The surface covered by this nanobody lay on a nuclear transport factor 2 family protein from Alphaproteobacteria. It took in the end of a helix, neighbouring loops and parts of several strands, mixing acidic side chains with aromatic and aliphatic ones.

Target sequence: MTGMPDKQTYAEIADVVKTYVEGMCENDPAKLRRAMHERMCCIGHFQGGLEWDSRDAFIAGVDKAVDAPDPAPWYAINTISVFGDVAMVQVENIWLGDHYDDTLTLLHHAGRWVIVSKVFYLRPEK

Starting nanobody: EVQLVESGGRLVRTGGSLRLSCAASGYTYGLRIAGWFRQAPGKEREVVAAIRSRSDITWYADSVKGRFTISRDNAKNTVYLQMNSLKPEDTAVYYCARSAGRGKLSDLGEGADYWGQGTQVTVSS

A model of the two together, with the target as the first chain:
Amino acid sequence: MTGMPDKQTYAEIADVVKTYVEGMCENDPAKLRRAMHERMCCIGHFQGGLEWDSRDAFIAGVDKAVDAPDPAPWYAINTISVFGDVAMVQVENIWLGDHYDDTLTLLHHAGRWVIVSKVFYLRPEK
Amino acid sequence: EVQLVESGGRLVRTGGSLRLSCAASGYTYGLRIAGWFRQAPGKEREVVAAIRSRSDITWYADSVKGRFTISRDNAKNTVYLQMNSLKPEDTAVYYCARSAGRGKLSDLGEGADYWGQGTQVTVSS
Repeated sequence: MTGMPDKQTYAEIADVVKTYVEGMCENDPAKLRRAMHERMCCIGHFQGGLEWDSRDAFIAGVDKAVDAPDPAPWYAINTISVFGDVAMVQVENIWLGDHYDDTLTLLHHAGRWVIVSKVFYLRPEK
Repeated sequence: EVQLVESGGRLVRTGGSLRLSCAASGYTYGLRIAGWFRQAPGKEREVVAAIRSRSDITWYADSVKGRFTISRDNAKNTVYLQMNSLKPEDTAVYYCARSAGRGKLSDLGEGADYWGQGTQVTVSS
């Protein structure tokens, strides 16, 4: 096995995740396009219905939902696993009052880390 | 089933204040948006204020911004509308509403799922 990922690799991955969360909370499509590969998909169930959105459909969905900025955005990265030029991240966030657990897959491509898939779980209301 | 009961509507003078309450009964699991809309005779319905159920995100129509404040007390399953600096143009029946939708506050997530019977607010000149 070649060596363990260094601190800079984890920091770069965490920064991509931060950019993604900020893009959703701010309704900032430039941040979302920077963090998310153009051919990635966002997949999960919302209230029992399957969502299977392209990146650009996801960006349009954020724009349709966000008409008031979140004054206290919150997220937490729970796991980062790195396997060469591939990474898996488990991150939770509160978006528009709902609690999501995201499983993100990232690829190091063209000199940077980029999100290539998102599968989300909407936590039930407590 | 969810039932919403508004209270607090009455006659007030221009410049006055009024607080509306909306108590919900039943199972409100999955409801993401609470808000108020109003309708004056011969006019279309207008969403005036909305709040997300589990965050501090609020929205106000321009006609009421700075004068009205929406708030919630989740323990009492109640939503409030504080109305200050009231004008005759605020005269309407006020309805509280709840929505399961994820969308914009300004349209109550593409329409309310539940609303009450309404409470009359009349502002005299």

All structures and outcomes here were computed, and none was tested experimentally. Numbering runs sequentially along each chain, without an antibody scheme, and residues belong to the binder unless marked as the target's.

At the start, R32 in CDR1 and R54 in CDR2 formed salt bridges with target D98, while R52 lay against target L96. In CDR3, R102 paired with target E51, and K104, L105 and S106 gathered around target D67. Each step modified the running best, initially this design.

## Step 1: CDR1 and position 52

Y29R/L31V/R52N was predicted to bind far more weakly. Y29 had rested on target E125, and R52 had hydrogen-bonded to the backbone of target A65. Asparagine may have been too short to keep that bond, but the variant could not be placed reliably.

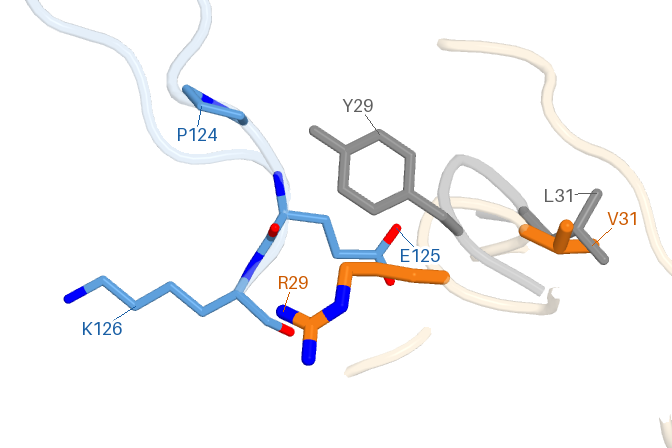
Y29R/L31V overlaid on the earlier pose near target E125, with old side chains gray, new ones orange and target residues blue. Here and below, any dashes link polar atoms that lie close in one sampled model; some don't hold up in repeat predictions, and the text doesn't count them.

## Step 2: Two arginines

R32F/R54E ranked far lower, with no dependable binding geometry. Both arginines had paired with target D98. Phenylalanine removed one positive charge and glutamate reversed the other, probably a poor match for this acidic patch.

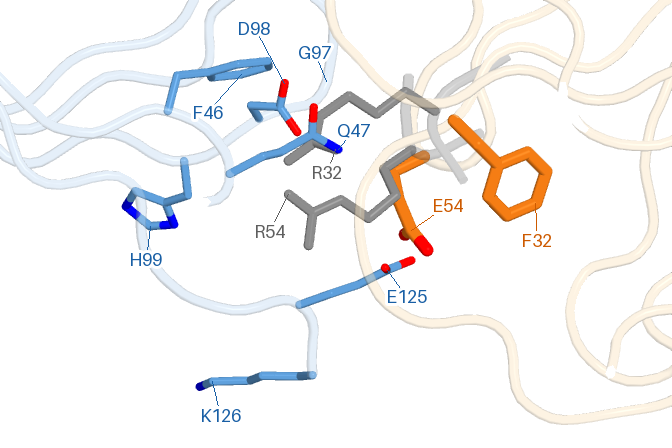
R32F/R54E on the earlier pose, beside target F46, D98 and E125.

## Step 3: Position 54 and CDR3

R54K/A100S/G103L/K104Y was expected to hurt greatly. Lysine preserved the charge at 54 but offered fewer hydrogen-bond donors, while tyrosine removed a positive charge beside target D67. Without a trustworthy structure, the cause stayed unclear.

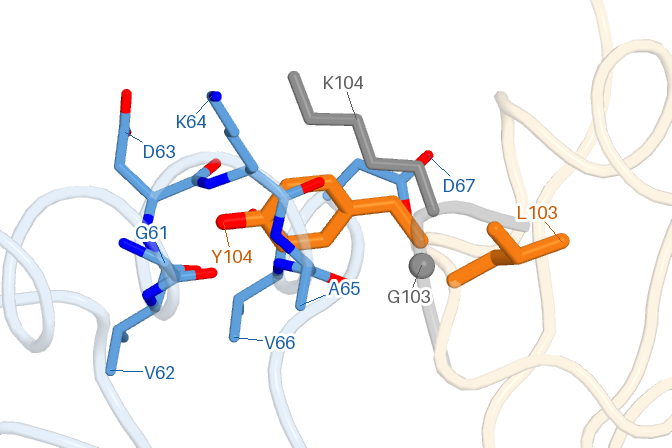
G103L/K104Y superimposed on the earlier pose, along target K64, A65 and D67.

## Step 4: All three loops

R32Q/W59Y/K104I was far inferior by the score and gave no convincing complex. Neutral glutamine could not reproduce the salt bridge from R32 to target D98. The other replacements altered two side chains that had lain against target D67.

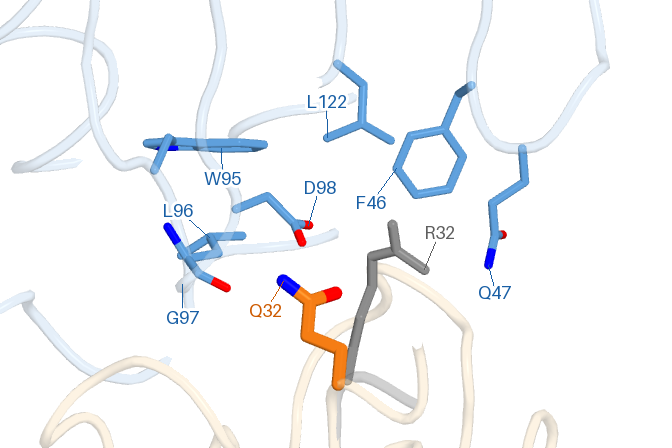
R32Q on the earlier pose, near target F46, Q47 and D98.

## Step 5: Positions 29, 32, 59 and 105

Much weaker binding was predicted for Y29K/R32V/W59H/L105Y. Its placement was uncertain, but valine lacked the length and charge with which R32 had engaged target F46, Q47 and D98. The starting design remained the running best.

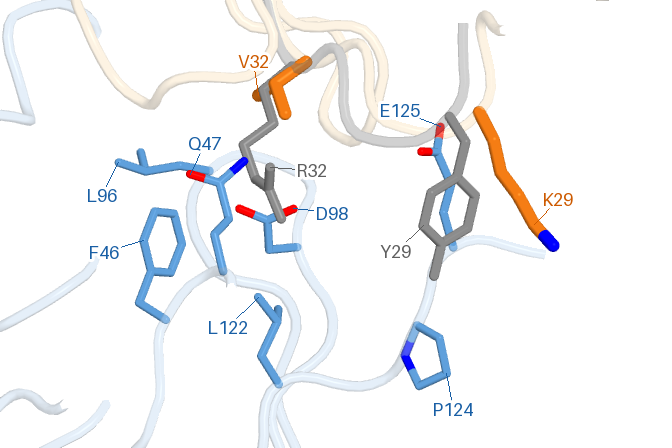
Y29K/R32V overlaid on the earlier pose, with target F46, D98 and E125.

## Step 6: Glycine in, glycine out

Y29G/G103I ranked higher and became the running best. G29 gave up most of the contact with target E125, and I103 only grazed target K64 and A65, as glycine had. L105 gained packing against target D67, but S106 lost its hydrogen bonds there and I57 left target L96. These contacts did not explain the gain.

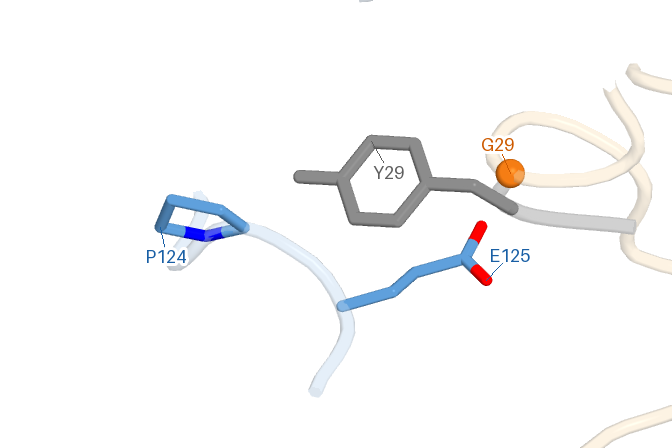
Y29G beside target P124 and E125.

## Step 7: CDR2 and CDR3

R52M/S55E/A100S/S106N ranked far below the new running best. Methionine kept the contact with target L96 but could not hydrogen-bond to the backbone of target A65, and position 100 lost a backbone hydrogen bond to target Q47. E55 added packing and a bond to the backbone of target G97, apparently too little compensation.

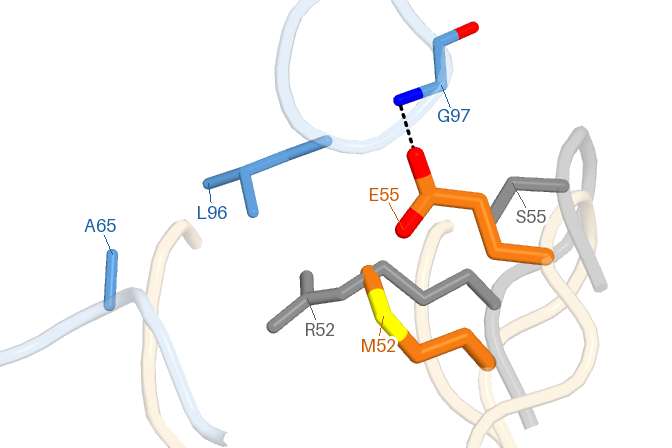
R52M/S55E with target A65, L96 and G97.

## Step 8: Within CDR3

A100S/R102Y/A112V was predicted to bind more weakly. Y102 traded the salt bridge with target E51 for packing across target F46, W95, L96 and D98, plus hydrogen bonds to target D98 and Y100. S100 kept the backbone bond to target Q47, and V112 made no lasting contact. Elsewhere, G30 lost its bond to target Q47 and R32 its packing against target D98. Richer contacts at one position thus did not ensure a better design.

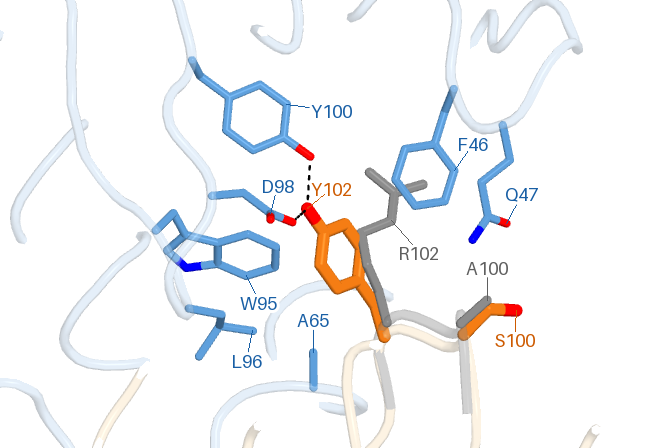
A100S/R102Y among target F46, Q47, W95, D98 and Y100.

## Step 9: Positions 30, 102 and 105

By the score, G30P/R102Q/L105H was inferior. Proline, which has no backbone NH, lost the bond from position 30 to target Q47. Q102 hydrogen-bonded to target L96 and D98 but left target F46 and E51. These losses may have outweighed the additions, including a bond from H105 to target D67.

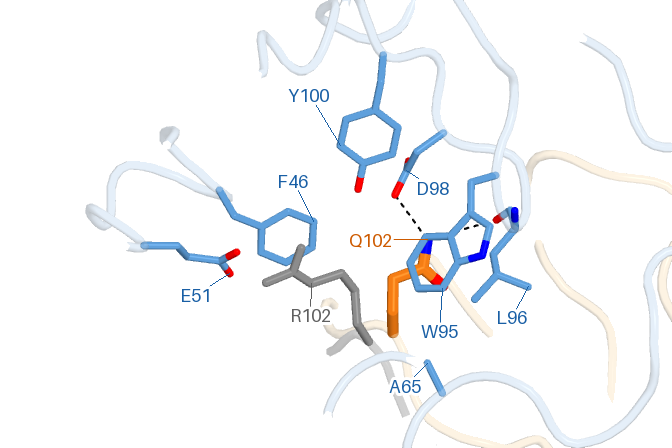
R102Q near target F46, E51, L96 and D98.

## Step 10: Position 55 and two basic residues

S55L/R102K/K104Q was expected to hurt badly, and its pose was unresolved. K104 had stretched along target residues 64 to 67, making a backbone-to-backbone bond with target K64. Glutamine could in principle keep that bond, but not the charge beside target D67. Shortening R102 may also have mattered.

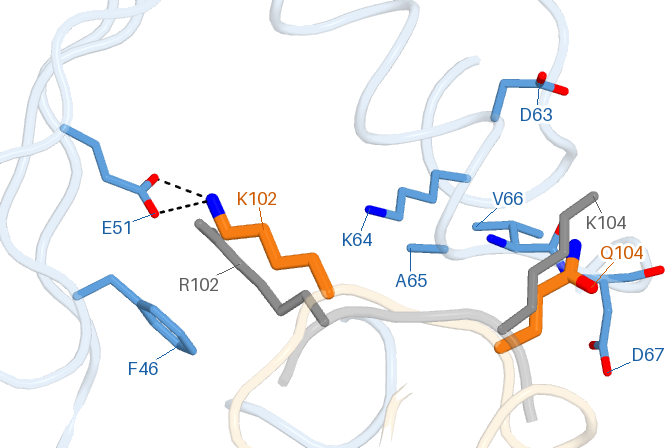
R102K/K104Q with target F46, E51, K64 and D67.

## Step 11: Positions 57, 104 and 105

I57W/K104M/L105H ranked much lower, with no reliable placement. Methionine retained a long, flexible chain at 104 without lysine's charge, hinting that shape alone was insufficient. However, bulky W57 arrived at the same time, at a position that had lacked steady contact.

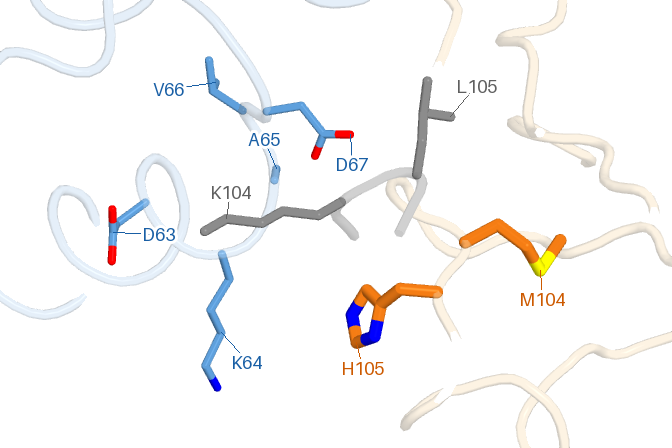
K104M/L105H on the earlier pose, along target D63 to D67.

## Step 12: Positions 100, 104 and 107

For A100M/K104V/D107E, predicted binding was far weaker and no clear complex emerged. Short, branched valine probably could not follow the end of the target helix as lysine had. Methionine also added bulk near target Q47, whereas D107 had only brushed target K64.

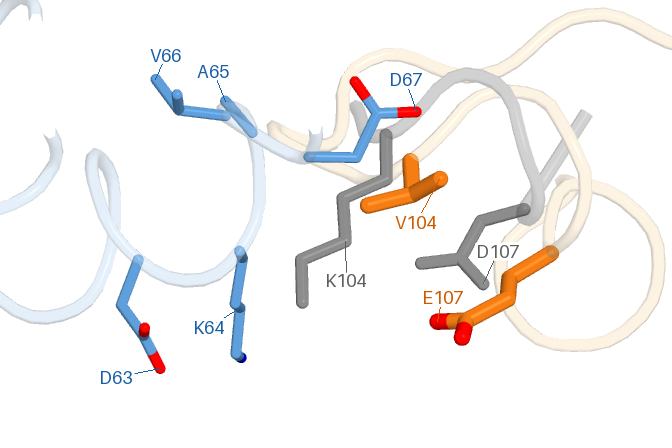
K104V/D107E beside target K64, A65 and D67.

## Step 13: Positions 31, 54 and 100

L31H/R54T/A100Y ranked lower. Threonine bonded to the backbone of target G97 but surrendered the salt bridges that R54 had made with target D98 and E125, a plausible cost. The tyrosine at binder position 100 also lost the backbone bond to target Q47.

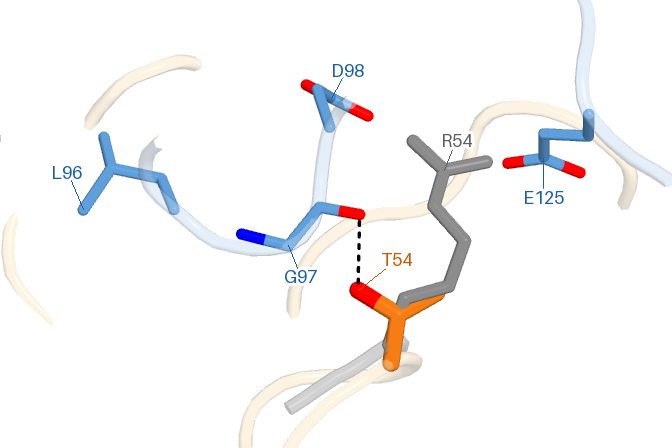
R54T near target G97, D98 and E125.

## Step 14: Two serines and an arginine

S55A/S99T/R102Y was predicted to bind more tightly and was carried forward. As in step 8, the tyrosine settled against target F46, W95 and L96 and hydrogen-bonded to target D98 and Y100, its ring and hydroxyl matching a partly nonpolar, partly polar site. A55 touched the target only lightly, T99 had no steady contact, and K104 gained a bond to the backbone of target D63. The contrast with step 8 suggested that the accompanying replacements mattered, though the contacts did not clearly show how.

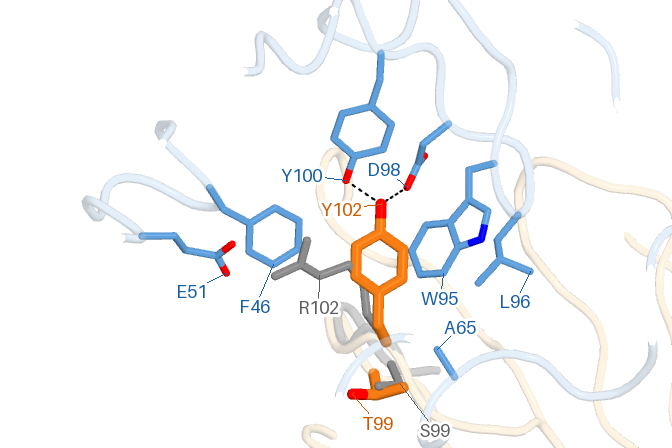
S99T/R102Y with target F46, W95, L96, D98 and Y100.

## Step 15: Small polar side chains

G30D/I57T/A100S/G101S was superior by the score, making it the running best. D30 and T57 turned glancing contacts into packing against target Q47 and D67, respectively, and R32 gained a hydrogen bond to target Q47. Together these may have outweighed the loss of the bond from position 100 to target Q47 and of K104's packing against target D67.

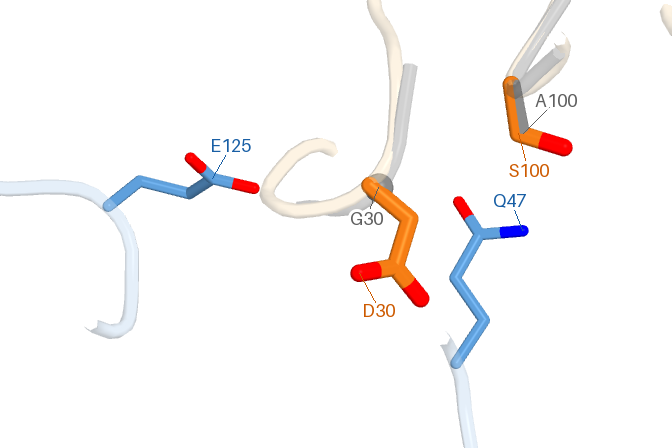
G30D/A100S near target Q47 and E125.

## Step 16: Positions 29, 52, 102 and 105

G29L/R52A/Y102F/L105D was expected to hurt severely and yielded no credible pose. Alanine removed the arginine that had engaged target A65, D67 and L96. Phenylalanine lacked the hydroxyl for bonding to target D98 and Y100, and D105 put a like charge near target D67. Any of these could have contributed.

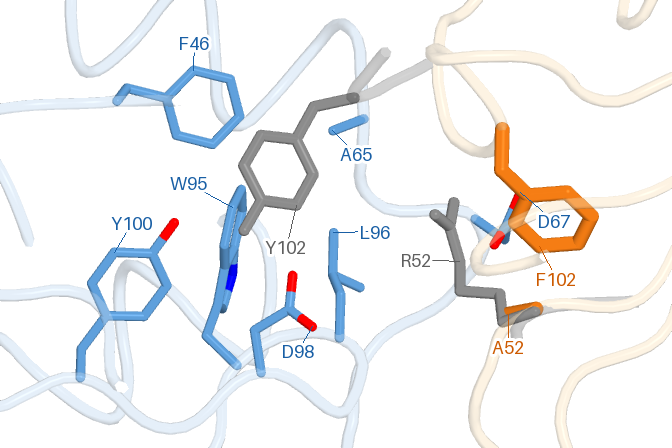
R52A/Y102F overlaid on the earlier pose, among target A65, D67, D98 and Y100.

## Step 17: CDR1 and position 103

D30T/R32S/I103E ranked far lower. T30 contacted target Q47 and E125, and E103 stayed peripheral. Serine at 32, however, lost all of arginine's interactions with target F46, Q47 and D98, the likeliest reason for the drop.

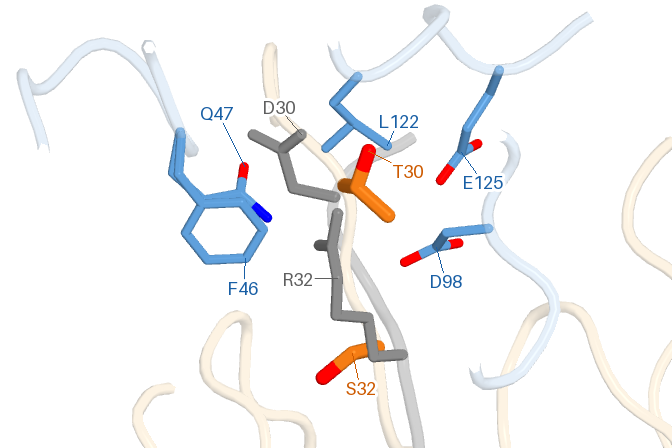
D30T/R32S beside target F46, Q47, D98 and E125.

## The design and its target

The best design came from step 15 and ranked far above the start, with a confidently predicted interface. It carried Y29G/G30D/S55A/I57T/S99T/A100S/G101S/R102Y/G103I.

Final sequence: EVQLVESGGRLVRTGGSLRLSCAASGYTGDLRIAGWFRQAPGKEREVVAAIRSRADTTWYADSVKGRFTISRDNAKNTVYLQMNSLKPEDTAVYYCARTSSYIKLSDLGEGADYWGQGTQVTVSS

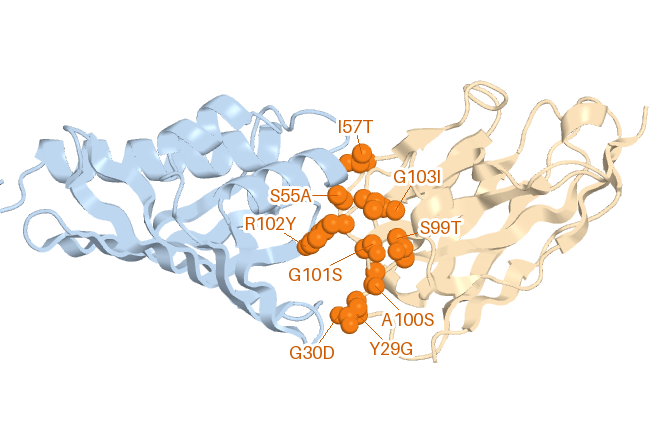
The final complex, with the target pale blue, the binder pale orange and side chains that differ from the start as orange spheres.

The predictions favored long, positive side chains facing the target's acids and backbone: R32 at target D98, R54 at target D98 and E125, R52 at target A65 and D67, and K104 along the helix end. The best design added tyrosine at 102, packing against target F46, W95 and L96 while bonding to target D98 and Y100. Around this core, small polar D30 and T57 met target Q47 and D67, and L105 held target D67 through packing and a backbone bond.

Because replacements always came in groups, these individual roles remained inferences. Still, every variant that replaced R32, R52, R54 or K104 ranked lower, so the predictions argued against shortening those side chains, neutralizing them or reversing their charge.